Q: The target is the Fe2OG dioxygenase domain of imqE, a 2-oxoglutarate-dependent dioxygenase from Aspergillus flavus.

Target sequence: DGSELRLLHYPEIPAAELRTGDTARIWPHTDFGLITLLFQDGVGGLEVEDPLQQGHYIEVAREQPYEMIVNVSATFERWMNGVIKAAVHRVNITPEGKHVEDAVVPERWSAAYFFKA

Starting minibinder: NEKKRRLIEILRRLESQVARDGPSDDDPPVRAYRRSFAEARRALERASGDELIRPVLEFFRKQMAISERARAADASGEAKFRIIFLLYFSNNN

A: Every structure and binding outcome discussed here is computed rather than measured.

Q: Can the binder replacements V56→I and R71→H together be regarded as beneficial?

A: No, they are predicted to be highly detrimental, so the starting design remains the reference. In helix 3, V56 rests against target M80, while R71 grazes target E63 and Q64. The candidate cannot be placed reliably on the target, leaving no new contacts to show which replacement is responsible.

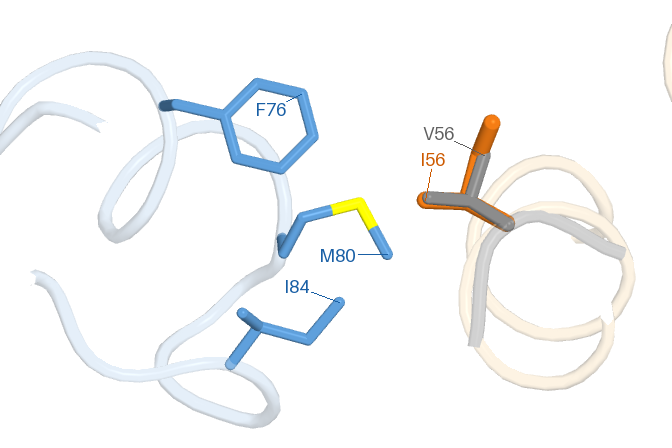
V56→I beside target F76, M80 and I84, with the old side chain gray, the new one orange and target residues blue. The close-ups each come from a single predicted structure, whose polar contacts are dashed; the text goes by what most predictions agree on, which may be fewer bonds.

Q: If you tried I10→M with R71→N, what would you anticipate?

A: A large decline in predicted binding. I10, in helix 1, sits against the target's hydrophobic L34, I35 and F115, and this candidate also has no dependable bound arrangement. Both candidates so far replace R71, but neither isolates its effect.

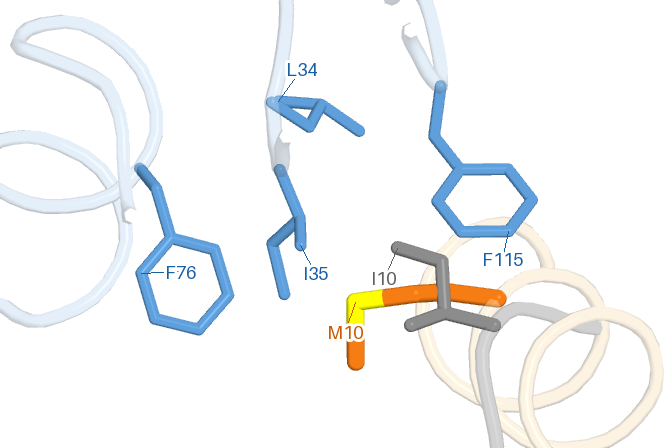
I10→M beside target L34, I35, F76 and F115.

Q: What's the binding outcome of D21→L?

A: A predicted improvement, and this becomes the reference. Both side chains meet target F39 from helix 1, but leucine probably suits that aromatic ring better than a carboxylate, which is costly to shield from water. The gain comes despite lost contacts elsewhere, including binder Q17 with target F39 and binder P23 with target Y66.

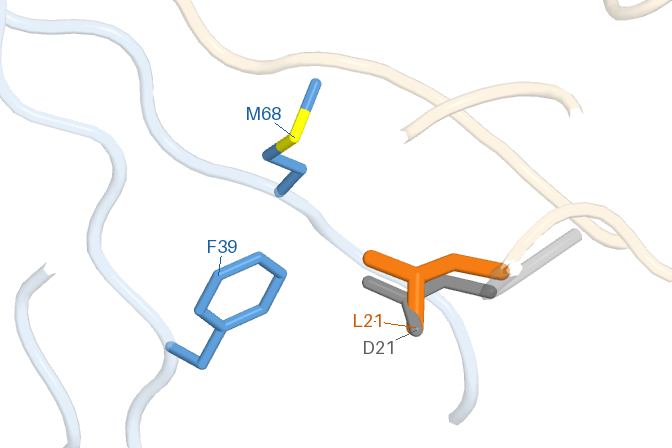
D21→L beside target F39 and M68.

Q: Does the D50→L candidate bind more tightly or more loosely than the reference?

A: Neither; it is expected to bind about as well, and D50 stays. This loop position only skims target N81 with either residue, so leucine apparently finds little surface to bury.

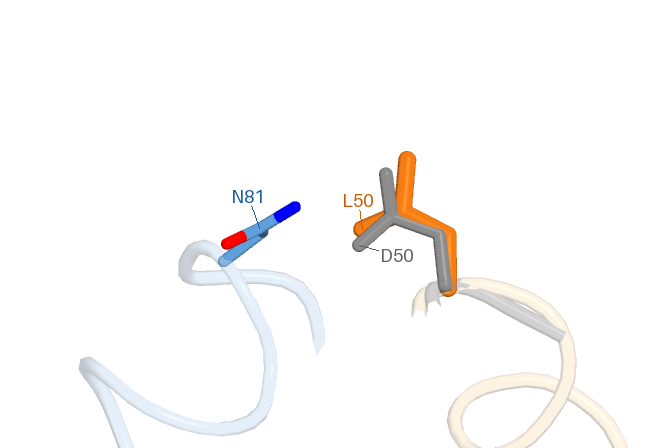
D50→L beside target N81.

Q: Can F89→L be considered beneficial?

A: No, it is predicted to be inconsequential and is not kept. At the end of the binder's strand, leucine leans on target I84 just as phenylalanine does, suggesting that this hydrophobic contact needs no aromatic ring.

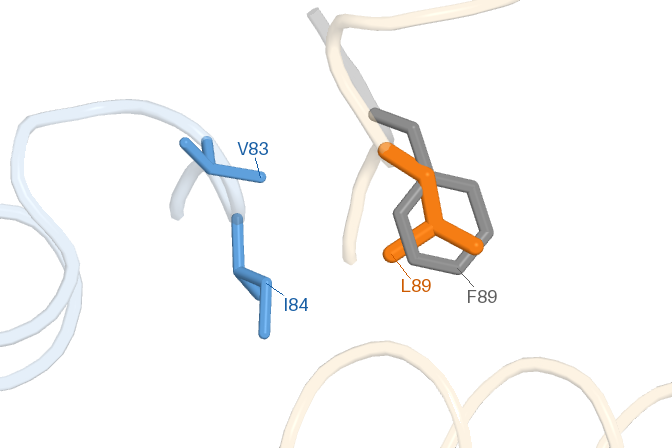
F89→L beside target V83 and I84.

Q: What would you anticipate from R71→I?

A: A decline in predicted binding, so R71 stays. In the current reference it forms a salt bridge with target E63, whereas isoleucine makes no lasting contact with the target. Losing the charge pair is a plausible cause, and removing arginine may also have hurt the candidates carrying histidine or asparagine here.

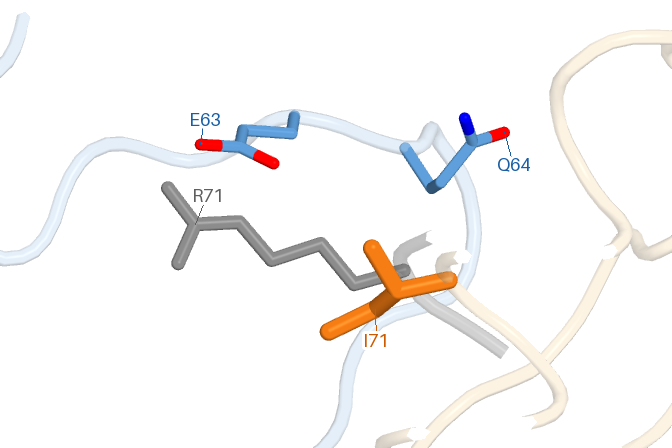
R71→I beside target E63 and Q64.

Q: What's the outcome of F89→Q?

A: A reduction in computed binding, and the reference stands. Glutamine gives up the contact with target I84 and only brushes target V83. Since leucine is tolerated here, nonpolar character seems to be what matters.

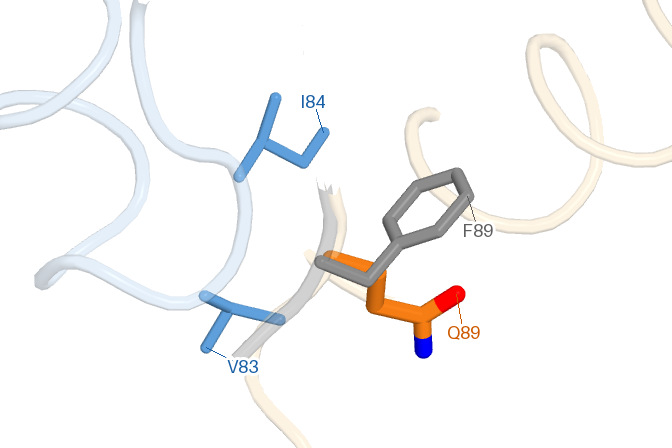
F89→Q beside target V83 and I84.

Q: Does I53→M make binding tighter or looser?

A: Looser, according to the prediction, so I53 stays. Either residue meets target M80, N81 and V83 from helix 3, so the direct contacts do not explain the decline. Nearby, binder V56 loses touch with target F76, which may mean that isoleucine's compact shape seats the helix better.

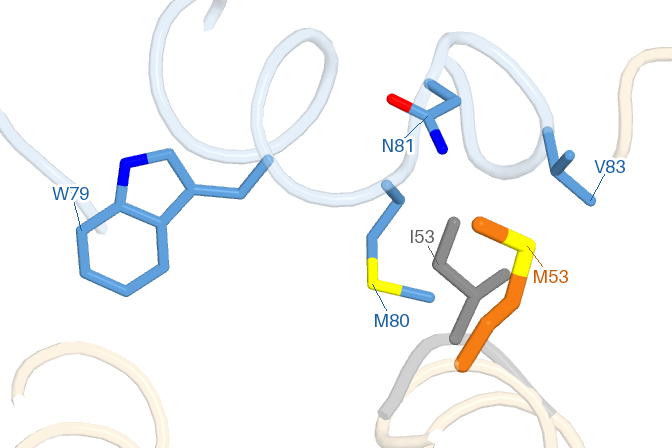
I53→M beside target W79, M80, N81 and V83.

Q: Can E2→R be regarded as beneficial for engaging the target?

A: Yes, it is predicted to be beneficial and joins L21 in the reference. At the start of helix 1, glutamate has no persistent target contact, while arginine just reaches target W79 and A117. Binder L7 also trades target M80 for W79. Such light contacts hardly explain the gain, although the charge reversal might contribute.

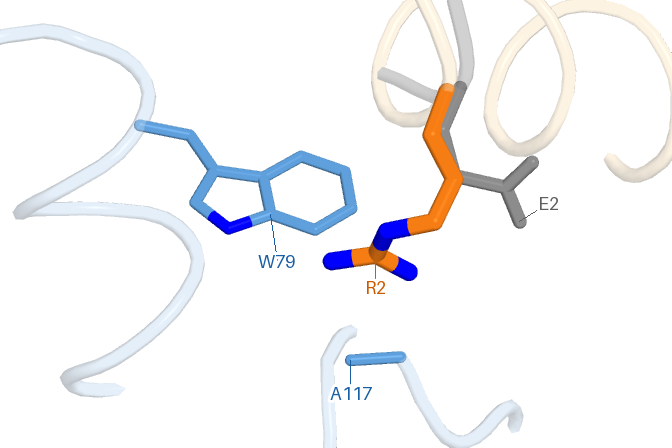
E2→R beside target W79 and A117.

Q: If you tried V56→M with D74→S, what would you expect?

A: An improvement in modelled binding, and both helix 3 replacements enter the reference. Where valine meets target M80, methionine spans F76 and M80, perhaps filling that hydrophobic patch more completely. Serine settles against target Q64, which aspartate only grazes. Binder L52 also gains contact with target M80, and binder R82 forms a hydrogen bond to target Q64. Neither replacement can be credited alone.

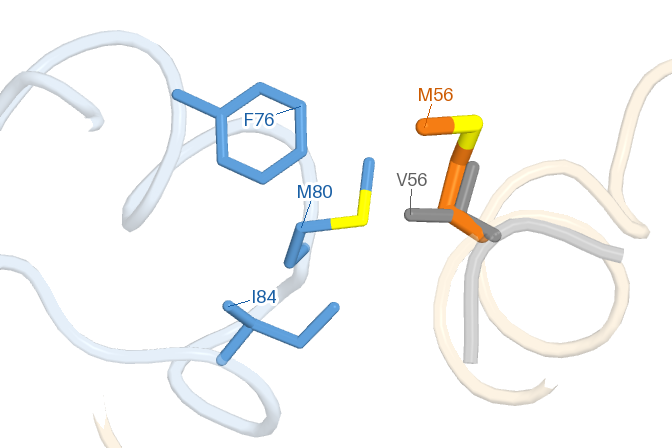
V56→M beside target F76, M80 and I84.

Q: What's the binding outcome of A70→H with S90→I?

A: A predicted reduction, so neither is kept. In helix 3, histidine loses alanine's faint contact with target Q64. Just past the strand, isoleucine retains serine's backbone hydrogen bond to target V83 and its contacts with V83 and K85, and adds G82. However, binder R71 loses its salt bridge to target E63, and binder K80 its backbone hydrogen bond to target Q64. Those polar losses may account for the decline, though either replacement could be responsible.

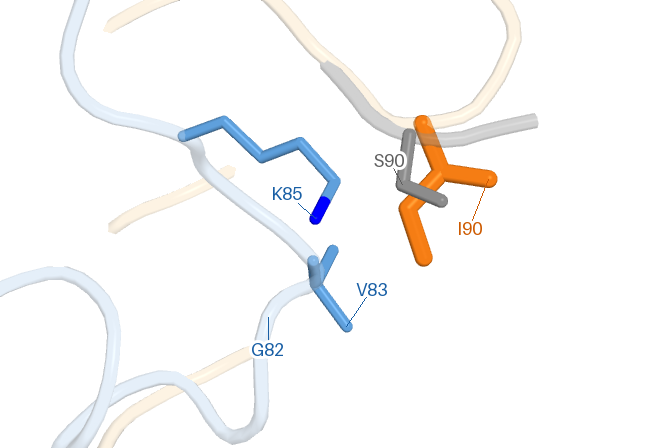
S90→I beside target G82, V83 and K85.

Q: Does P23→A with N93→Q bind more tightly or more loosely than the reference?

A: Neither; predicted binding is about the same, and the reference is unchanged. Alanine preserves the loop's contact with target Y66, while the binder's last residue has no stable target partner as either asparagine or glutamine.

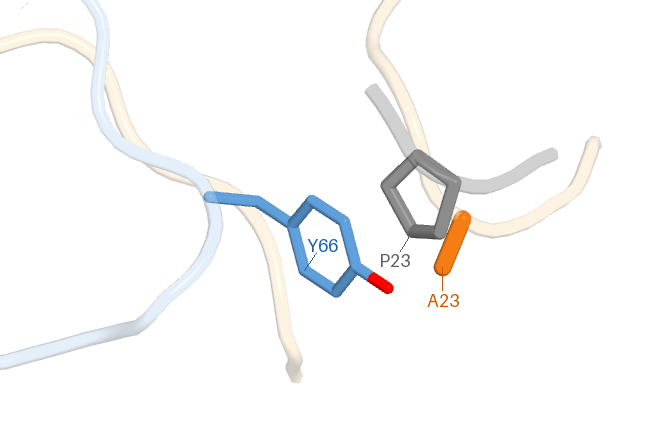
P23→A beside target Y66.

Q: Can L86→F be considered beneficial?

A: No, it is computed to be inconsequential, so L86 stays. This strand residue already touches target V60, I69, N71 and H89 and pairs its backbone with target V70. Phenylalanine keeps all of that and reaches target L46 and V48 too. The site appears to accept extra bulk without rewarding it.

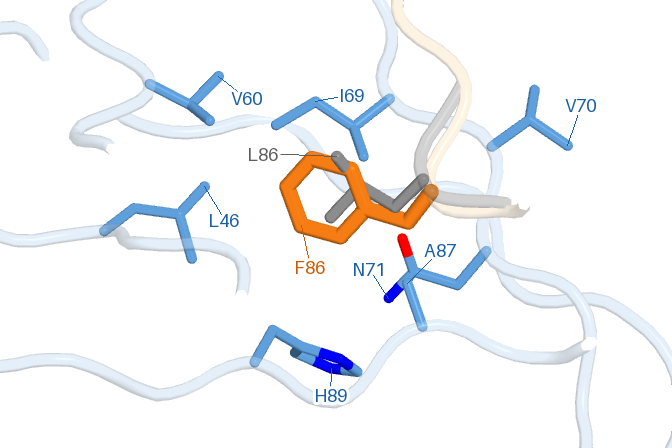
L86→F among target L46, V60, I69, N71 and H89.

Q: What would you anticipate from I83→L?

A: Essentially no change in predicted binding, and it is not adopted. From the strand, isoleucine contacts target M68 and V70, while leucine keeps only M68. Binder Q17 gains contact with target M68 as binder L21 and F81 lose it, suggesting that this patch tolerates some rearrangement.

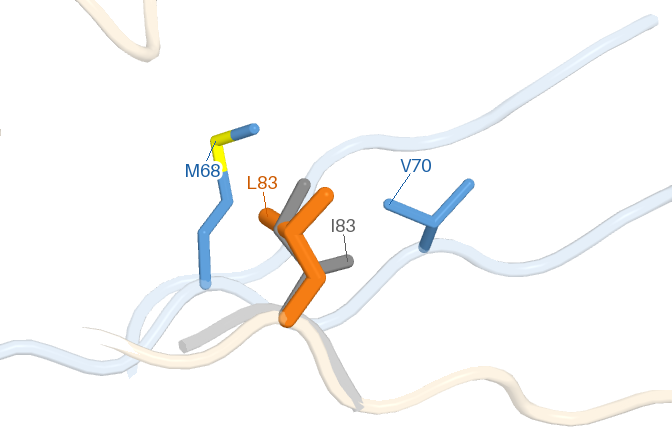
I83→L beside target M68 and V70.

Q: What's the outcome of F85→Y with Y88→W?

A: No meaningful shift is predicted, so neither is carried forward. Tyrosine at 85 maintains the contact with target V70. Tryptophan at 88 still lies against target P51 and A87 and exchanges packing against K85 for V48, while the backbone hydrogen bond to target K85 survives. Both strand positions remain aromatic and seem to do much the same work.

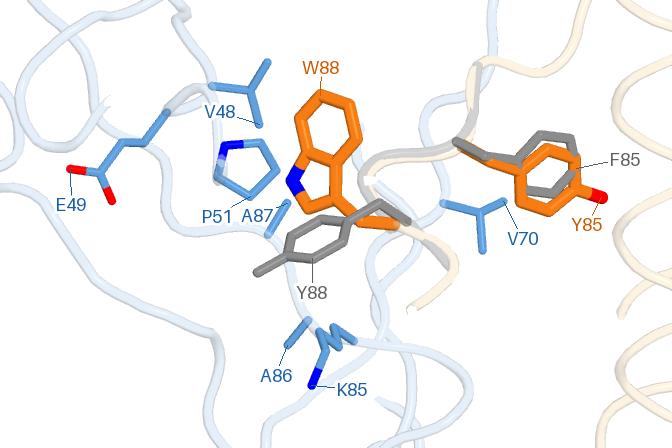
Y88→W and F85→Y beside target V48, P51, V70, K85 and A87.

Q: Does L21→Y make binding tighter or looser?

A: Neither; it is expected to bind about as well, and L21 stays. Leucine contacts target F39 and M68. Tyrosine keeps F39, exchanges M68 for target Y66 and E67, and hydrogen bonds to the E67 backbone. Covering F39 with an uncharged, largely hydrophobic side chain may matter more than these additions.

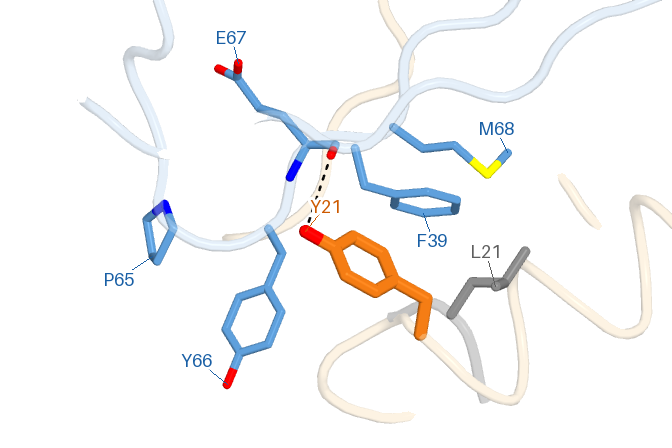
L21→Y beside target F39, Y66, E67 and M68.

Q: Which design comes out best overall?

A: The one carrying E2→R, D21→L, V56→M and D74→S. It is predicted to bind far better than the start, with a confidently modelled interface.

Its sequence: NRKKRRLIEILRRLESQVARLGPSDDDPPVRAYRRSFAEARRALERASGDELIRPMLEFFRKQMAISERARAASASGEAKFRIIFLLYFSNNN

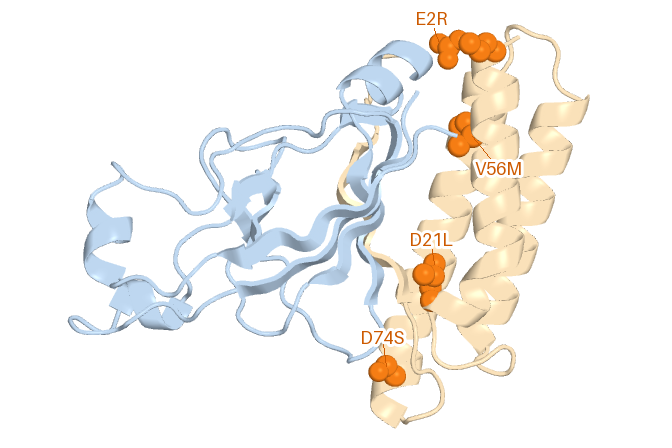
The whole final complex, with the target pale blue, the binder pale orange and side chains that differ from the start as orange spheres.

Q: What does this target want from a binder?

A: The predictions favor a strand and flanking residues, binder 82 to 90, whose backbone pairs with target Y66, M68, V70, V83 and K85. Its side chains from 83 to 89 are hydrophobic or aromatic, with phenylalanine or leucine serving at 89. Binder R71 and R82 supply positive charge for target E63, and R82 also pairs with target E67.

The favored helices cover hydrophobic surface: binder I10 at target I35 and F115, leucine or tyrosine at binder 21 against target F39, and binder I53, M56, L57 and F60 across target F76, M80, V83 and I84. Binder M56 is supported only together with S74, and arginine is preferred to glutamate at position 2.

The predictions argue against aspartate at binder 21, glutamine at 89, methionine at 53, replacing R71, and combining H70 with I90. Larger side chains along the strand bring no expected gain where tried, even when they touch more of the target.